# A nanobody against Caldimonas brevitalea glutathione peroxidase

Target sequence: MPDRLSIDPKSPHHIAAVFQHEVAIRFNGKERFDVEEYCISEGWIRVPAGKTLDRKGKPLMIKLKGKVEASYK

Starting nanobody sequence: QVQLQESGGGLVQPGGSLRLSCAASGDDVSSYTLGWYRQSPGKQRELVATILSSGSTDHVYSVKGRFTISRENAKNAWYLQMNSLKPEDTGVYYCHALRFSRPGSWGQGTQVTVSS

The predicted pose of the binder on its target:
Amino acid sequence: MPDRLSIDPKSPHHIAAVFQHEVAIRFNGKERFDVEEYCISEGWIRVPAGKTLDRKGKPLMIKLKGKVEASYK
Amino acid sequence: QVQLQESGGGLVQPGGSLRLSCAASGDDVSSYTLGWYRQSPGKQRELVATILSSGSTDHVYSVKGRFTISRENAKNAWYLQMNSLKPEDTGVYYCHALRFSRPGSWGQGTQVTVSS
């Protein structure tokens, strides 16, 4: 599994070949479904902060620090 | 697995407009990263536009200002509004849905032809 992976096709961390398979993300032992990017070595996931918007009207993204596991299903 | 069906393709003159729709079934797409891709004859499938579950959008440079992706989670659907169409926009347009912890999915494609 890549150490860092983004769901966003425009990200430099997006790897299209990896997404030809189903990729499961667990954060602190719980499977997450709202992840937009992860990094295993740095120990974070990036998720939307509910419906909070930034100054440009886009959803606020936050990093949650913890144990990240990624696997193919 | 989510199943996807495109609609709205067709033949249009340069400068014209089309609106593509993608209808999803089998799963709720509100948490998915949704996209439109296109494939011209003899070329690889290329990204056109994306819209994240957060609502954030991005468009490739060649369509910026002319195409707009949008999503309607209540209808489990997303769209590509294509304005100021050029012959270079001709190709098969595919919708795509992707998220972690679910299989990704492609539509069957809809033909868009821009010619006089």
């Amino acid at each position: 599994m890549p150490d860092r992976l983004s769901i966003d096709p425009k990200s430099p961390h997006h790897i299209a070949a990896v997404f030809q398979h189903e990729v499961a993300i667990r954060f602190n032992g719980k499977e997450r479904f709202d992840v937009e990017e992860y990094c295993i070595s740095e120990g974070w996931i990036r998720v939307p902060a509910g419906k909070t918007l930034d100054r440009k009207g886009k959803p606020l993204m936050i990093k949650l620090k913890g144990k990240v596991e990624a696997s193919y299903k | 697995q989510v199943q996807l069906q495109e609609s709205g393709g067709g033949l249009v003159q340069p400068g014209g407009s089309l609106r593509l729709s993608c209808a999803a079934s089998g799963d709720d797409v509100s948490s998915y990263t949704l996209g439109w891709y296109r494939q011209s004859p003899g070329k690889q499938r290329e990204l056109v536009a994306t819209i994240l579950s957060s609502g954030s959008t991005d468009h490739v440079y060649s369509v910026k200002g002319r195409f707009t992706i949008s999503r309607e989670n209540a209808k489990n659907a997303w769209y590509l509004q294509m304005n100021s169409l050029k012959p270079e926009d001709t190709g098969v347009y595919y919708c795509h849905a992707l998220r972690f912890s679910r299989p990704g999915s492609w539509g069957q494609g809809t033909q868009v032809t821009v010619s006089s």

The site combines a largely hydrophobic patch (L5, I7, F19, V23, I25, V35, Y38) with nearby loops carrying P9, K10 and P59. The binder's CDR3 meets the patch, while its CDR2 lies along D8, P9, K10, E36 and P59 of the target. Numbering is sequential along each chain, with no antibody scheme applied.

Every structure and outcome here is computed, not measured. Each trial starts from the best design so far and is compared with it.

## The CDR2 and CDR3 contacts

Is predicted binding lost with L52F, L98V and P103A together? No, it improves, and all three edits are kept. In CDR2, F52 keeps the target's D8 but leaves E36. In CDR3, V98 touches the target's I7 and F19 as leucine did, and A103 loosens contact with E22. The binder's G104 gains a backbone hydrogen bond to F19. This trial cannot apportion the credit.

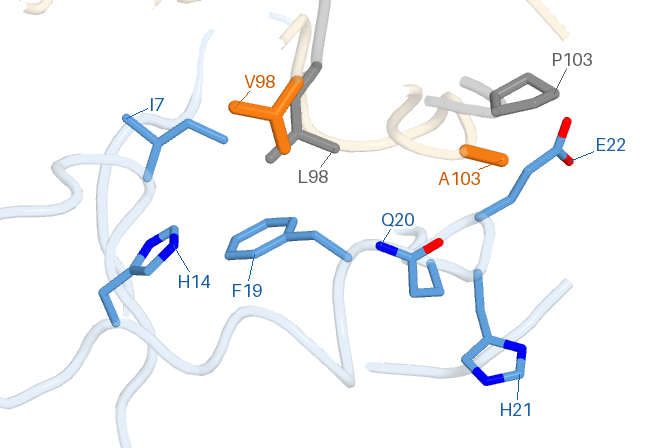
L98V and P103A near the target's I7, F19 and E22, with old side chains gray, new ones orange and target residues blue. In every panel, a dashed line is a polar contact in that particular model; the description keeps to bonds found in a majority of the models.

Weaker or stronger in prediction: the binder with F52L? Weaker, so F52 stays. Leucine regains the target's E36, but the binder's H59 loses a backbone hydrogen bond to K10. The aromatic ring may seat CDR2 better.

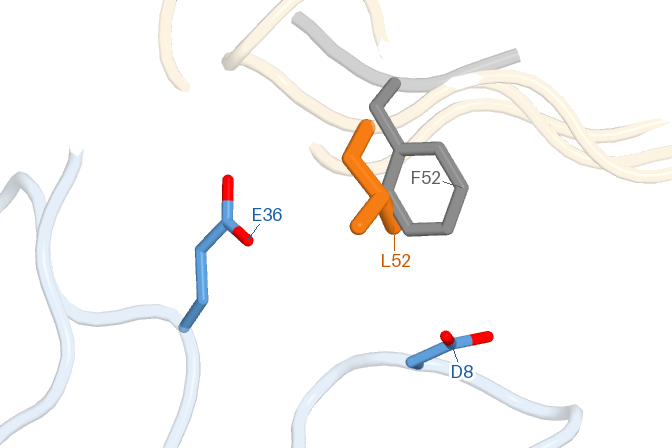
F52L beside the target's D8 and E36.

If F100P were made, would you expect a stronger or weaker binder? Much weaker, and no reliable complex is predicted. F100 nestles among the target's L5, I7, F19, V23, I25, V35, E36 and Y38. Proline probably cannot fill that space and may distort CDR3.

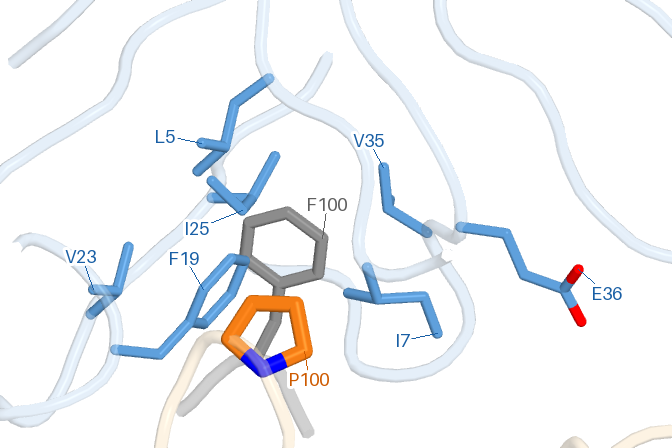
F100P among target residues including L5, I7, F19 and I25.

Does predicted binding go down after D58G? Yes, steeply, leaving the binder's placement uncertain. Its D58 forms a salt bridge with the target's K10, which glycine cannot do. That pairing seems to outweigh the nearby like charge of the target's D8.

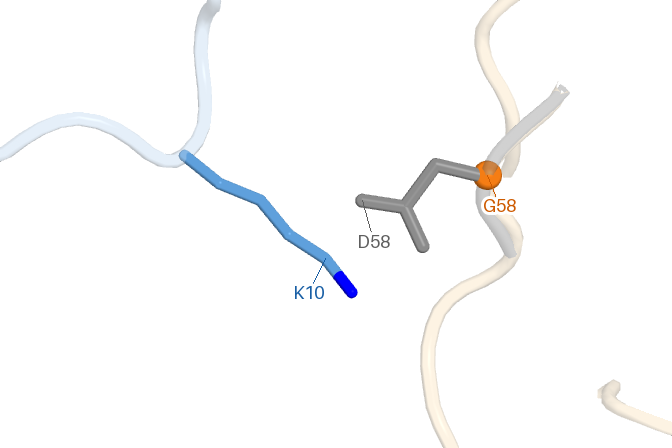
D58G near the target's K10, with the variant laid onto the earlier design's pose.

## CDR3 and the edge of CDR2

True or false: V98W is predicted to outperform the best design so far. True, by a wide margin, and it is kept. Valine touches the target's I7 and F19. Tryptophan also reaches P9 and H14 and hydrogen-bonds to the I7 backbone. Its broad ring and NH donor appear to suit a nonpolar surface with an available backbone carbonyl.

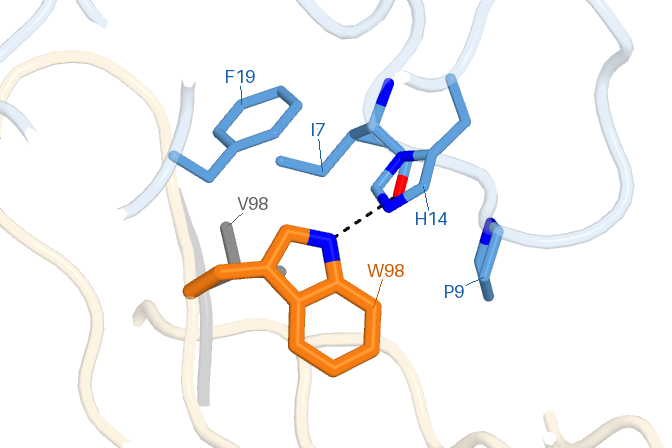
V98W beside the target's I7, P9, H14 and F19.

Are S56F and A103P together likely to harm binding? No, they are predicted to be about neutral, and neither is kept. F56 rests against the target's K58, which serine only grazes, and P103 adds E22 to alanine's contact with H21. These additions may be worth little, or the edits may cancel.

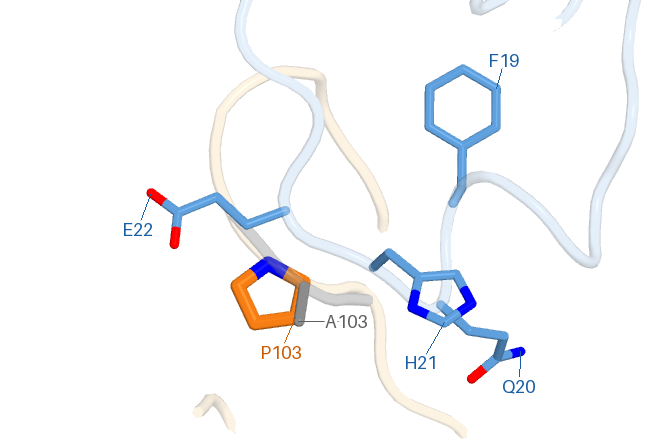
A103P near the target's F19, Q20, H21 and E22.

Is predicted binding lost with R99K? Yes, it declines. Arginine only brushes the target's I7, F19 and F33, and lysine brushes the first two. A backbone hydrogen bond to the target's V23 shifts from the binder's S101 to F100. CDR3 may settle differently, but the contacts offer no clear cause.

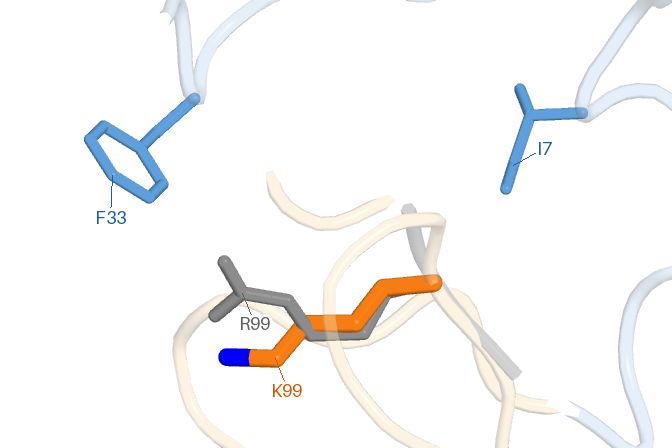
R99K near the target's I7 and F33.

Weaker or stronger in prediction: the binder with W98M? Much weaker. Methionine still touches the target's I7, P9, H14 and F19, but loses the hydrogen bond to I7's backbone, and new contacts elsewhere do not compensate. That bond, the flat rigid ring or both probably account for tryptophan's advantage.

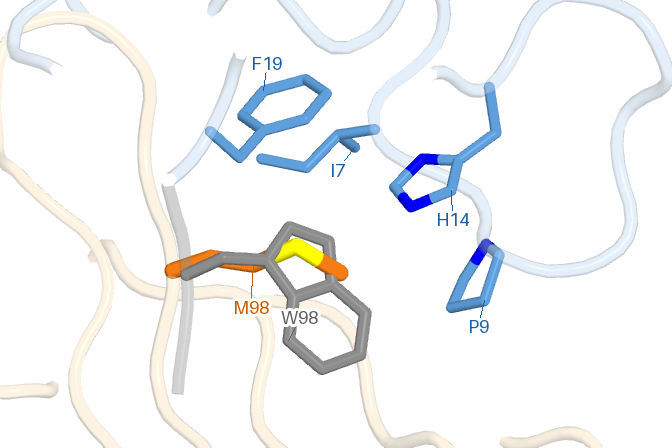
W98M beside the target's I7, P9, H14 and F19.

If S56G were made, would you expect a stronger or weaker binder? Stronger, and the edit is kept. Serine skims the target's K58, whereas glycine skims L53 and G57. The gains come from its neighbours: the binder's T57 forms a backbone hydrogen bond with the target's G57, F52 reaches P59, and S54 reaches P48. Glycine's flexibility may let CDR2 fit this target loop more closely.

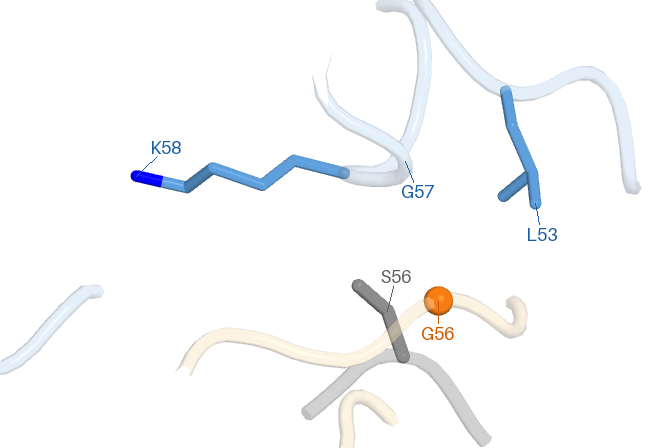
S56G near the target's L53, G57 and K58.

## CDR2 and the central patch

Does predicted binding go down after D58T and F100M together? Yes, sharply. The binder's D58 now forms salt bridges with both K10 and K58 of the target, and threonine makes neither. M100 keeps the target's L5, F19, I25 and Y38 but gives up I7, V23, V35 and E36. Either edit could be responsible.

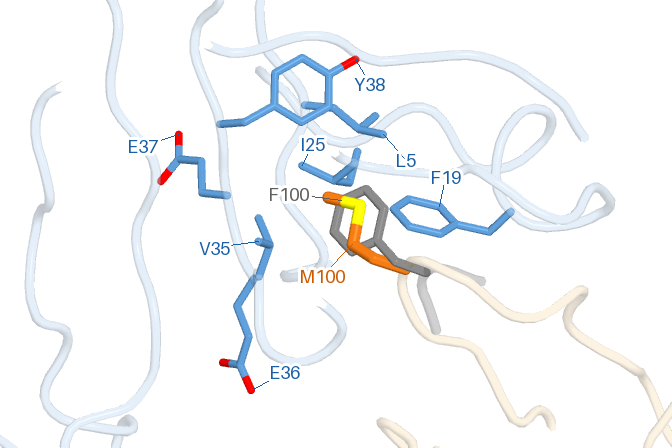
F100M among target residues including L5, F19, I25 and Y38.

True or false: with G56 in place, F52L is predicted to outperform the best design so far. False, it falls far short. F52 now lies against the target's D8, K58 and P59, while leucine merely grazes E36. The binder's T57 also loses its backbone bond. The penalty exceeds the earlier one, perhaps because the ring now supports more of the interface.

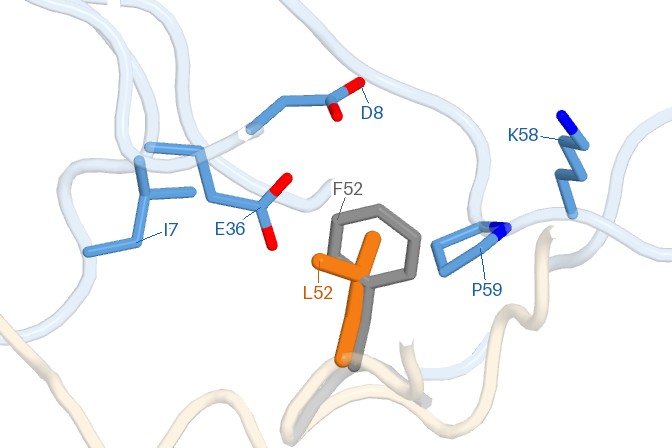
F52L near the target's D8, E36, K58 and P59.

Is D58T alone likely to harm binding? Yes, the predicted loss is large. Threonine touches the target's K10 and K58 but forms no salt bridges, which suggests that the negative charge matters. This edit could explain the earlier paired loss, leaving the cost of F100M unknown.

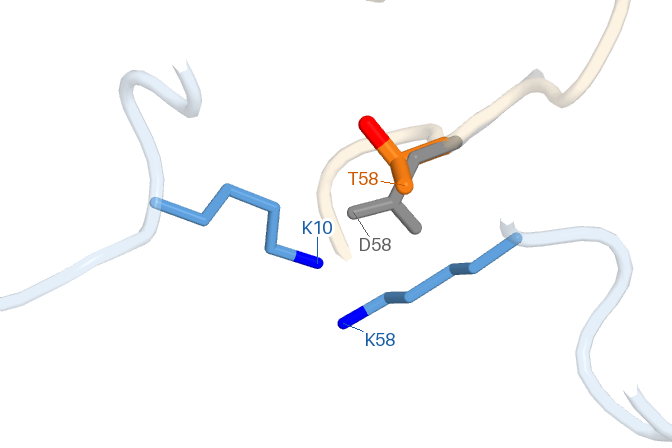
D58T beside the target's K10 and K58.

## The flanks of the interface

Is predicted binding lost with R102Y? Yes, it drops greatly. Both side chains make only glancing contact with the target's F19, H21 and E22, and the binder's S54 loses P48. Arginine may offer a loose attraction to acidic E22, but the contacts do not explain so large a drop.

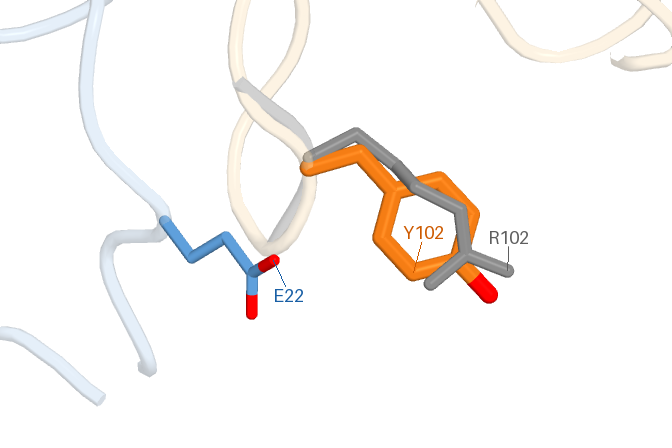
R102Y near the target's E22.

Weaker or stronger in prediction: the binder with S54I and G104S? Stronger, and both are kept. Serine at 54 touches only the target's P48, while isoleucine adds K51 and P59, plausibly a good nonpolar match for the proline rings. S104 retains glycine's backbone bond to the target's F19, adds another hydrogen bond to that backbone and presses against the residue. Either edit may supply the gain.

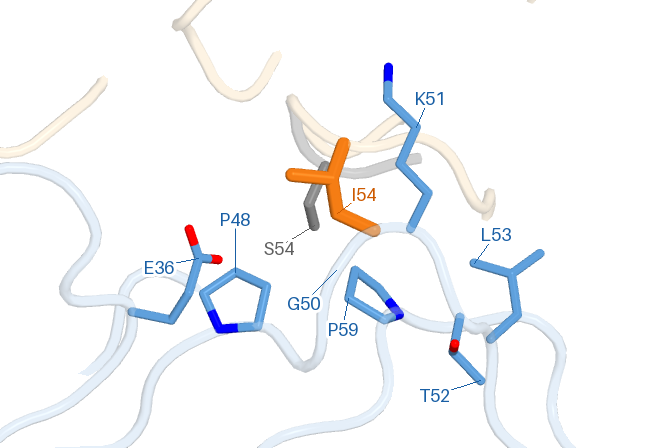
S54I near target residues including P48, K51 and P59.

If I54H and G56N were made, would you expect a stronger or weaker binder? Weaker. H54 hydrogen-bonds to the target's E36 and keeps P59, but leaves P48 and K51. N56 meets the target's K58, while the binder's F52 loses K58 and P59. The new polar contact seems a poor trade for that packing, though neither edit is isolated.

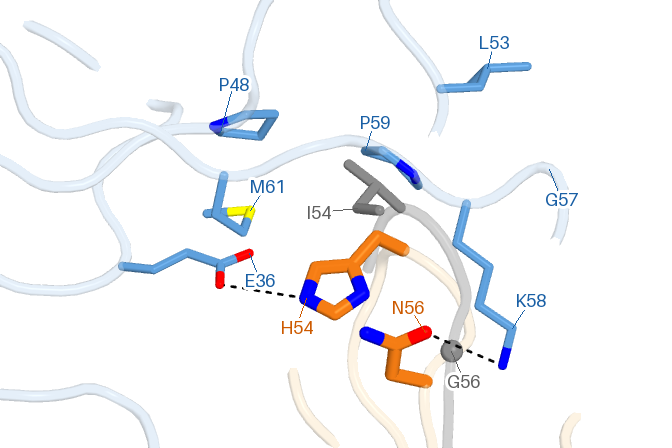
I54H and G56N near the target's E36, P48, K58 and P59.

Does predicted binding go down after T33S and A103G? Yes, severely, and no dependable complex emerges. In CDR1, T33 touches the target's I7, while A103 lies lightly along F19 to E22. Each edit removes a methyl group, possibly costing packing or loop stability, but their effects cannot be separated.

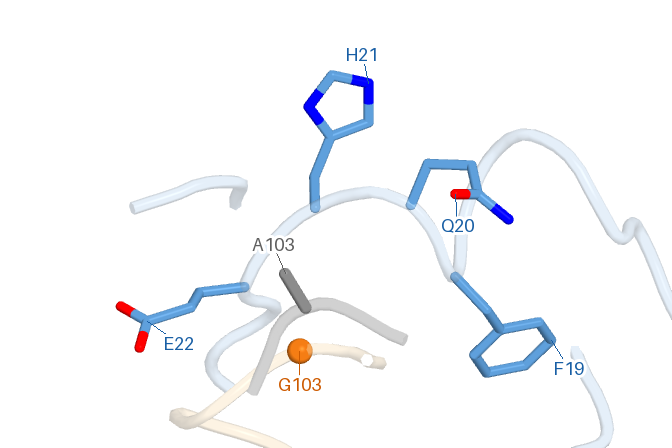
A103G near the target's F19, Q20, H21 and E22.

True or false: F52S, S53Y and I54F together are predicted to outperform the best design so far. False, they do far worse. S52 has no lasting contact, and F54 keeps only the target's P59. Y53 hydrogen-bonds to the target's E36, which serine only grazes, but the binder's T57 loses its backbone bond. Removing the ring at 52 is a plausible cause, though the other edits may contribute.

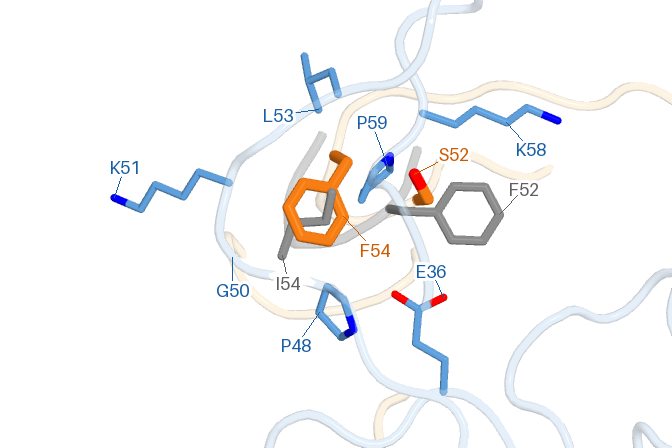
I54F and F52S near target residues including P48, K51, K58 and P59.

## What this target wants

The best design overall carries L52F, S54I, S56G, L98W, P103A and G104S. It is predicted to bind far better than the start, with a confidently modelled interface.

Final sequence: QVQLQESGGGLVQPGGSLRLSCAASGDDVSSYTLGWYRQSPGKQRELVATIFSIGGTDHVYSVKGRFTISRENAKNAWYLQMNSLKPEDTGVYYCHAWRFSRASSWGQGTQVTVSS

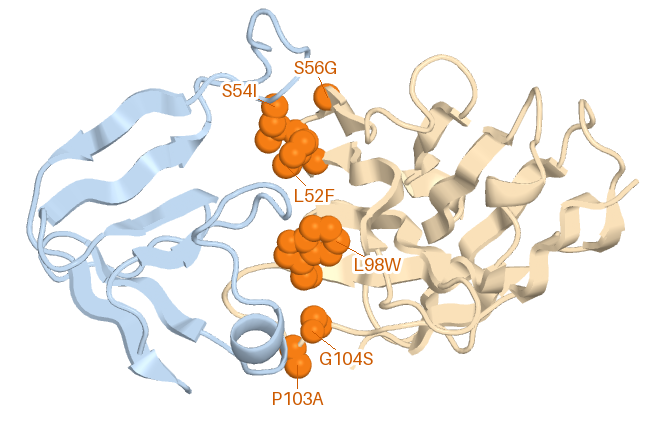
The whole final complex, with the target pale blue, the binder pale orange and side chains that differ from the start as orange spheres.

The predictions favor three aromatic anchors on the binder: F100 in the hydrophobic patch, W98 bonded to the target's I7 backbone, and F52 against its D8, K58 and P59. They also favor an acidic side chain at binder position 58, between the target's K10 and K58, and glycine at 56. Nonpolar I54 and small polar S104 are supported as a pair. The binder's T57, H59 and S101 add hydrogen bonds to the target's backbone.

The predictions disfavor proline at 100, methionine or valine at 98, leucine at 52 and loss of the charge at 58. They also argue against shrinking T33 and A103 together, and for keeping R99 and R102 despite their light contacts. An extra hydrogen bond to the target's E36 does not rescue designs that give up CDR2 packing.